# Replacements in a nanobody against an Ohtaekwangia response regulator receiver domain-containing protein

The target was a response regulator receiver domain-containing protein from Ohtaekwangia.

Target sequence: MSLRVLIVDDDGVIVLLHKRIIMNSGLCSDPMVFSNGKTALEYLHAHVQEASRYLILLDINMPVMNGWEFLDSIKSTSLAMQVKVIVISSSINSSDREKAGQYTEVINYIEKPLKQDQLTGFSIS

Starting nanobody, numbered sequentially along its chain: EVQLVESGGGLVQTGDSLRLSCAASGSIGSLNIVAWFRQAPGKQRELVARVFSSGVTFYADFAKVRFTISRDTAKQTVYLQMSSLRPEDTAVYYCAVIELFDAYWGQGTQVTVSS

All structures and effects reported here were predicted by a structural model, and none was verified by measurement.

## F to R at position 52 and S to I at position 54

Replacing F with R at position 52 and S with I at position 54, both in CDR2, made the nanobody far less likely to bind, by the model. F52 had packed against target residues V106 to Y109, and S54 had hydrogen-bonded to target N108. The variant could not be placed reliably. A charge on a largely nonpolar patch or the missing hydroxyl could have been responsible.

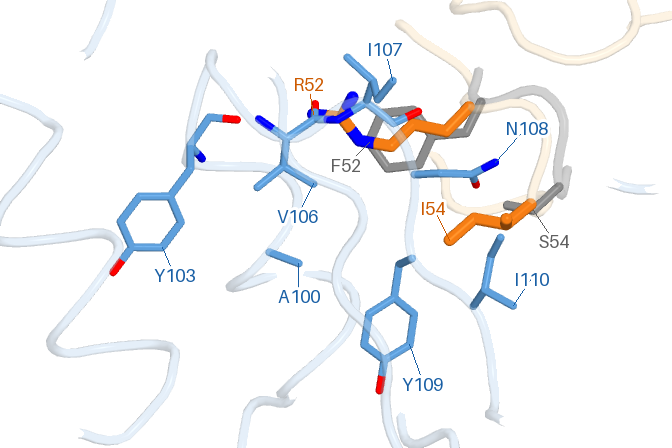
F to R at position 52 and S to I at position 54, laid onto the earlier pose near target V106 to Y109, with old side chains gray, new ones orange and target residues blue. Throughout, dashed lines are the polar contacts of just the one model drawn; the description keeps to bonds found in a majority of the models.

## G to Q at position 29 and S to N at position 53

G to Q at position 29 in CDR1, together with S to N at position 53 in CDR2, was predicted to be very harmful. G29 had only brushed target T120 and G121, while S53 had hydrogen-bonded to target N108. Both new residues were larger, but without a dependable structure neither could be singled out.

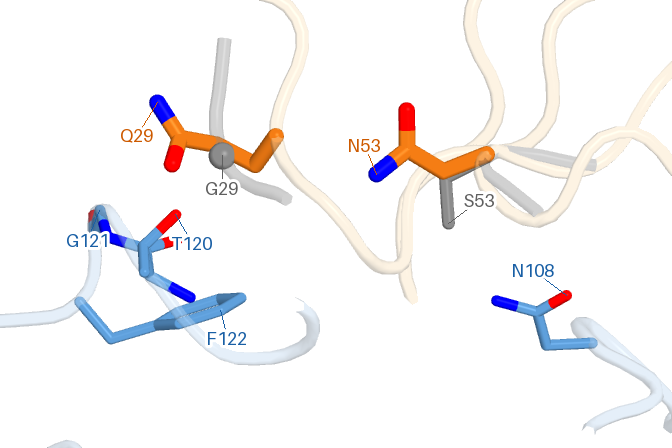
G to Q at position 29 and S to N at position 53, laid onto the earlier pose near target N108, T120 and G121.

## R to I at position 50

With R to I at position 50 in CDR2, binding became far less likely, by the model. The arginine had donated hydrogen bonds to the backbone of target G101 and Y103, where a helix gives way to a loop. Isoleucine is shorter and has no side-chain donor, which may explain why no convincing complex emerged.

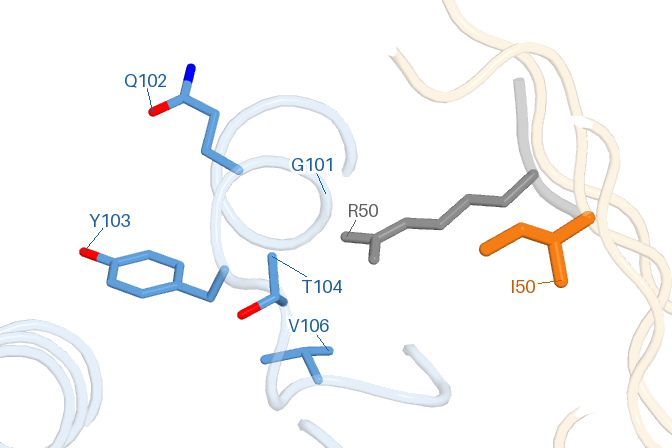
R to I at position 50, beside target G101 and Y103.

## S to N at position 30 and R to Y at position 50

The model predicted great harm from S to N at position 30 in CDR1 combined with R to Y at position 50. S30 had nestled against target L119 and T120 and hydrogen-bonded to the backbone of Q118 and T120. The variant thus altered that site and R50's backbone bonds at once, and its position on the target was uncertain.

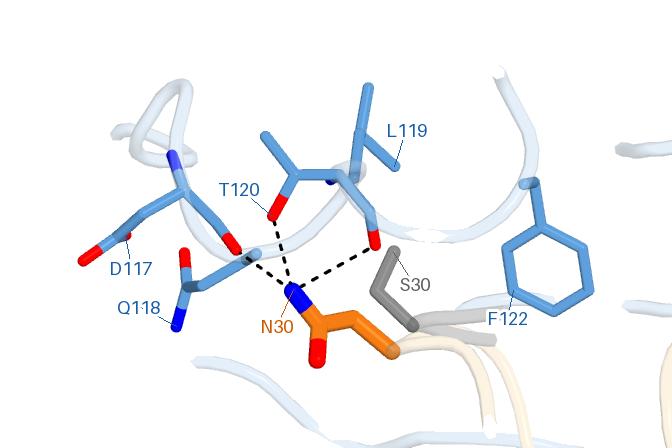
S to N at position 30, beside target Q118, L119 and T120.

## V to D at position 56

V to D at position 56 in CDR2 was predicted to be strongly harmful. Valine had packed against target R97 and Y109. Although aspartate might have been expected to pair with the arginine, the model found no reliable arrangement. This suggested that the site favored nonpolar contact with the arginine's stem and the tyrosine ring.

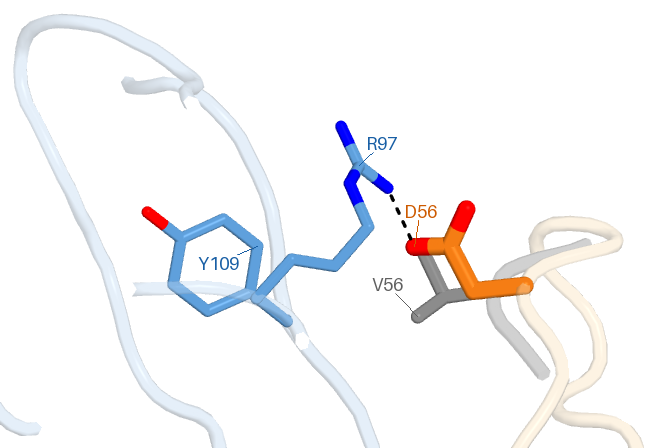
V to D at position 56, beside target R97 and Y109.

## G to T at position 29 and S to D at position 30

A variant carrying G to T at position 29 and S to D at position 30 was far less likely to bind, by the model, and had no well-defined complex. Both positions had faced the target's C-terminal segment. Threonine may have restricted a backbone that needed glycine's freedom, or aspartate may have been repelled by the carbonyls with which serine had paired.

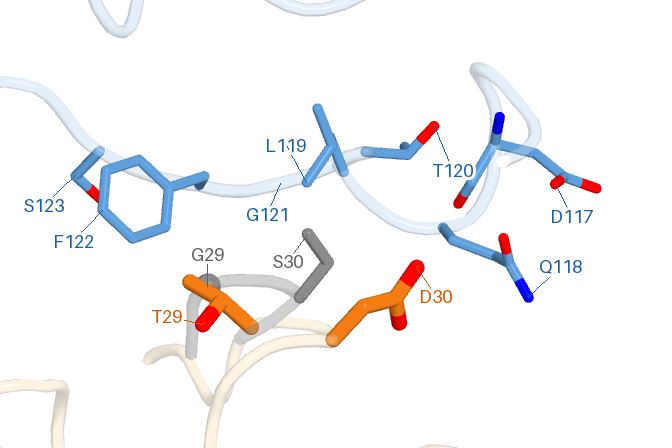
G to T at position 29 and S to D at position 30, beside target Q118 to G121.

## L to V at position 31

Shortening L to V at position 31 in CDR1 was predicted to do severe harm. Leucine had reached a hydrophobic cluster formed by target I86, L119 and F122. Valine kept the nonpolar character, yet the model could no longer seat the nanobody with confidence, so reach or shape probably mattered too.

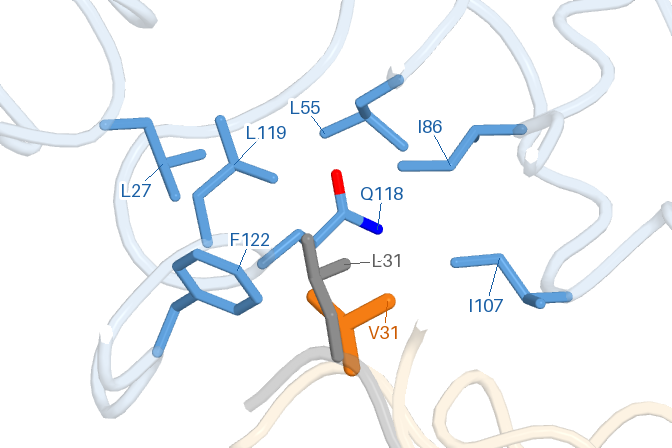
L to V at position 31, beside target I86, L119 and F122.

## E to I at position 99

E to I at position 99 in CDR3 was predicted to be helpful, and this variant became the working design. Glutamate had made no consistent target contact, whereas isoleucine grazed target F122. The backbone of binder S54 also gained a hydrogen bond to target N108. So light a touch hardly explained the result, and removing a charge near an aromatic ring may have contributed.

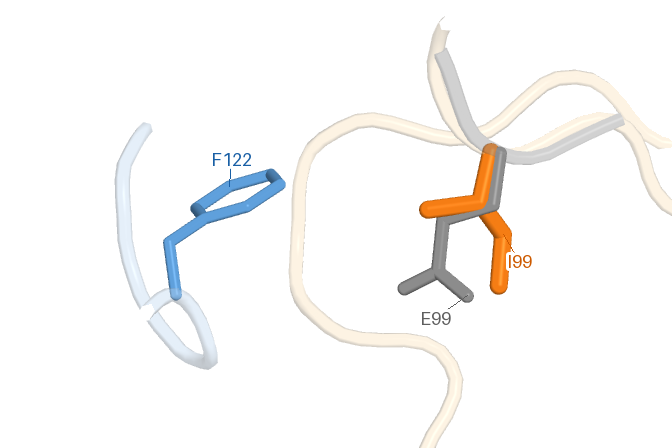
E to I at position 99, beside target F122.

## R to L at position 50

R to L at position 50 left the nanobody less likely to bind than the working design, by the model. The hydrogen bonds to the backbone of target G101 and Y103 disappeared, and leucine found no lasting contact. New packing of binder F58 against target E98 did not compensate. As with isoleucine, a nonpolar side chain seemed a poor substitute for a long donor.

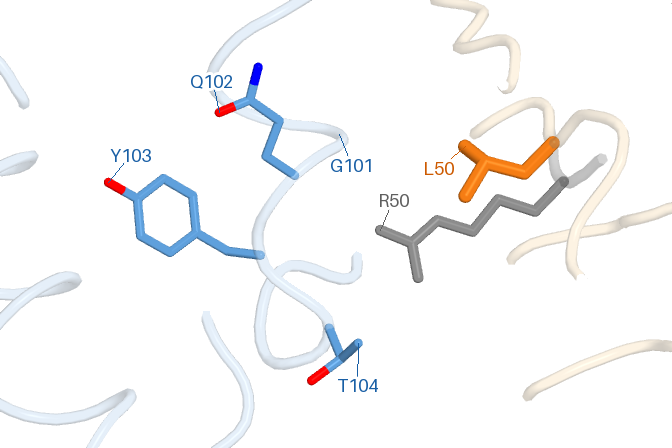
R to L at position 50, beside target G101 and Y103.

## F to M at position 52

By the model, F to M at position 52 made binding more likely, and the replacement joined I99 in the working design. Methionine kept phenylalanine's packing against target V106, I107 and N108 but not G101, and binder S30 lost a hydrogen bond to the backbone of target T120. These losses did not account for the gain, though a flexible nonpolar chain may have fitted the surface more easily than a rigid ring.

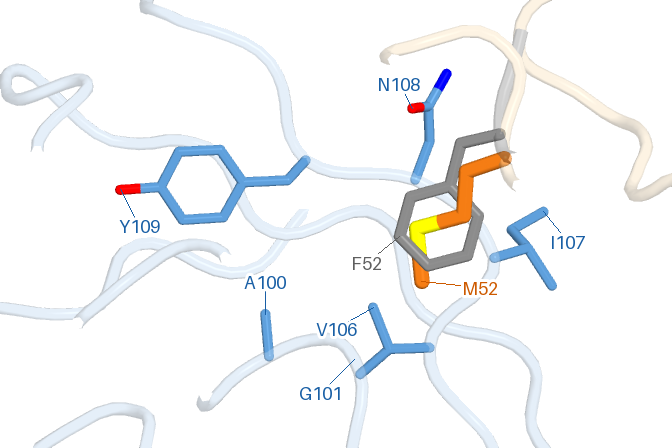
F to M at position 52, beside target G101 and V106 to N108.

## S to M at position 53

S to M at position 53 was predicted to be harmful. Serine's hydrogen bond to target N108 gave way to a glancing contact. Binder S30 gained hydrogen bonds to the backbone of target L119 and T120 but lost one to N108, binder L31 shifted from target L27 to I86, and binder I99 left target F122. The long side chain may have unsettled the neighboring loops.

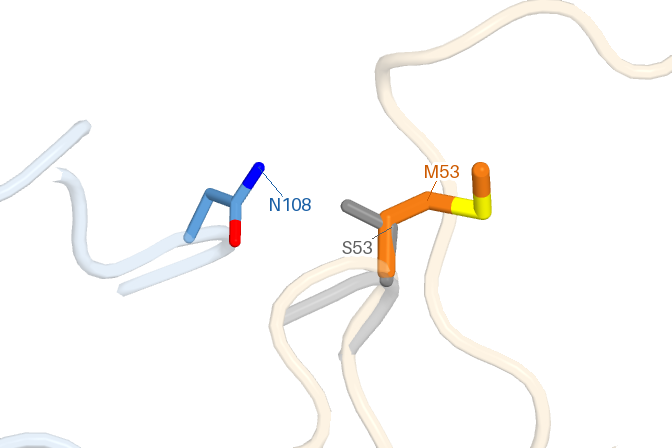
S to M at position 53, beside target N108.

## F to Q at position 101

Binding was far less likely, by the model, after F to Q at position 101 in CDR3. The ring had lain against target R53, Q82, V83 and K84, where the stems of long polar side chains can offer a nonpolar surface. Glutamine probably covered that surface poorly, and the variant yielded no trustworthy structure.

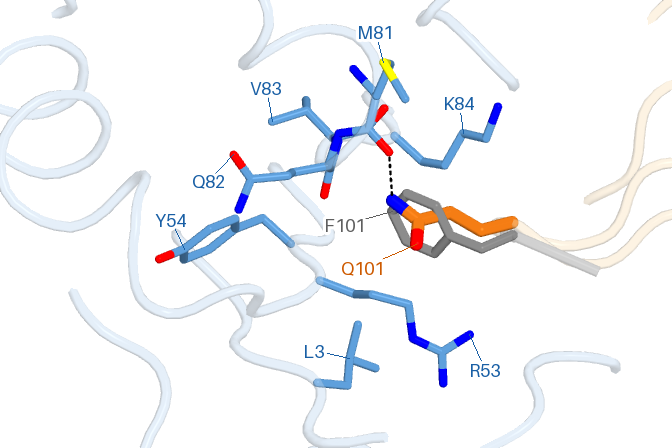
F to Q at position 101, beside target R53, Q82, V83 and K84.

## M to Q at position 52 and F to W at position 101

Together, M to Q at position 52 and F to W at position 101 were predicted to be harmful. Q52 hydrogen-bonded to the backbone of target V106 but packed only against I107. W101 kept phenylalanine's contacts, extended to target L3 and Y54, and hydrogen-bonded to the backbone of M81. Binder S30 also regained its bond to target T120. The added contacts brought no net benefit, perhaps because position 52 had become polar, although neither replacement was tested alone.

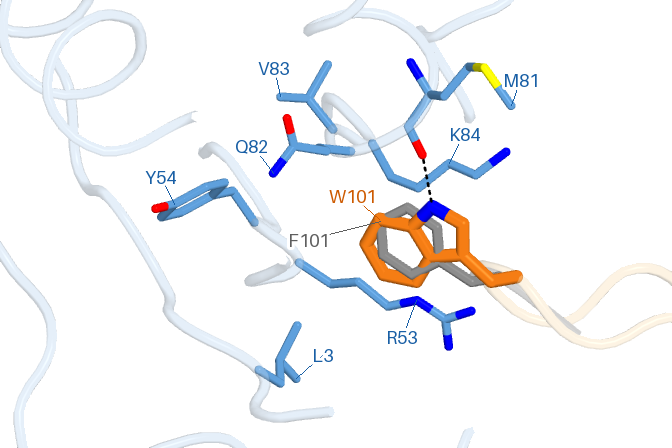
F to W at position 101, beside target L3, R53, Y54 and M81 to K84.

## R to N at position 50 and M to L at position 52

Pairing R to N at position 50 with M to L at position 52 was predicted to be highly harmful, and left the binding geometry unresolved. Asparagine was probably too short to reproduce arginine's bond to the backbone of target G101. Branched leucine may also have fitted target V106 to N108 less well than methionine, but the two effects could not be separated.

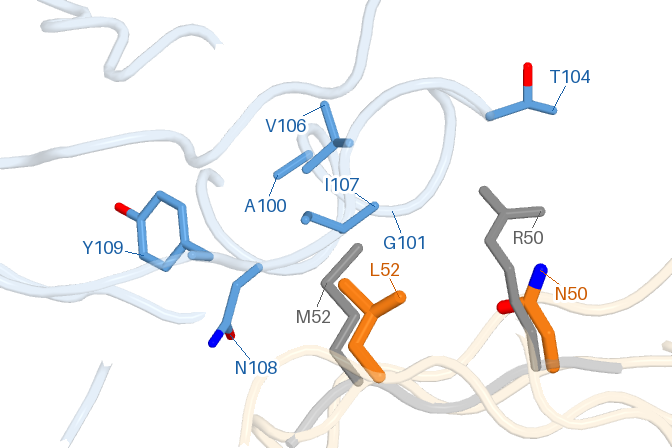
R to N at position 50 and M to L at position 52, beside target G101 and V106 to N108.

## S to V at position 53

S to V at position 53 was predicted to be harmless but of no clear benefit, so the working design kept serine. Valine merely skimmed target N108. Binder S30 and I99 shifted as they had with methionine, and binder L31 gained packing against target I107. Serine's hydrogen bond therefore seemed dispensable, and methionine's penalty was more plausibly a matter of size.

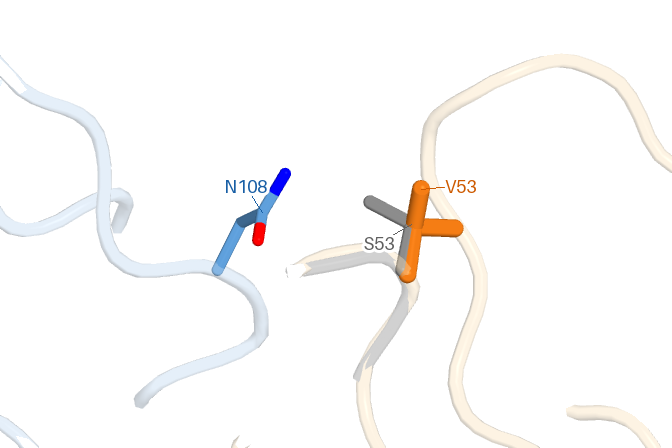
S to V at position 53, beside target N108.

## N to S at position 32 and I to V at position 33

The model predicted that N to S at position 32 with I to V at position 33, both in CDR1, was helpful, and the pair entered the working design. N32 had packed against target F122, whereas S32 hydrogen-bonded to the backbone of G121. V33 preserved isoleucine's contact with target I107, and binder G29 gained a backbone-to-backbone bond with target G121. The smaller residues may have let CDR1 lie closer to the target, though their separate contributions were unknown.

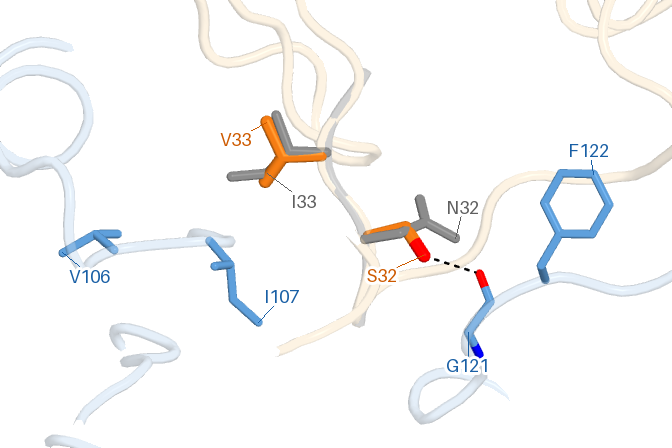
N to S at position 32 and I to V at position 33, beside target I107, G121 and F122.

## The resulting design and the target's preferences

The best design carried S32, V33, M52 and I99. By the model, it was far more likely to bind than the starting nanobody, and its interface was predicted with confidence.

Its sequence was: EVQLVESGGGLVQTGDSLRLSCAASGSIGSLSVVAWFRQAPGKQRELVARVMSSGVTFYADFAKVRFTISRDTAKQTVYLQMSSLRPEDTAVYYCAVIILFDAYWGQGTQVTVSS

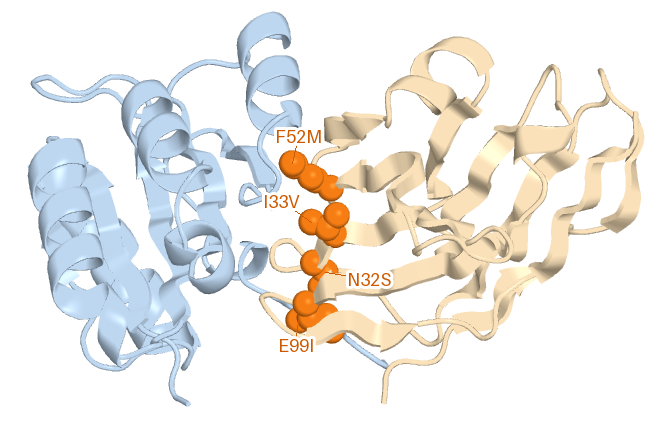
The whole final complex, with the target pale blue, the binder pale orange and the side chains that differ from the start as orange spheres.

Along the target's C-terminal segment, the predictions favored backbone pairing. Binder S27, G29, S30, L31 and S32 hydrogen-bonded to the main chain between target Q118 and S123, and both variants that enlarged position 30 alongside another replacement fared badly. Leucine at position 31 supplied nonpolar reach, while binder V2, A24, I28 and I99 gathered around target F122. At position 99, isoleucine was preferred to glutamate.

Around target R97 to N108, the predictions favored arginine at binder position 50 to reach the backbone, a flexible nonpolar methionine at 52, a small side chain at 53 and valine at 56. Binder V33 and F58 added packing, and S54 hydrogen-bonded to target N108. Against target R53 and Q82 to K84, an aromatic ring was favored at binder position 101, with phenylalanine the best-supported choice.

The predictions argued against replacing binder R50, shortening L31, placing a long side chain at 53, introducing an acid at 56 or exchanging the ring at 101 for a polar chain.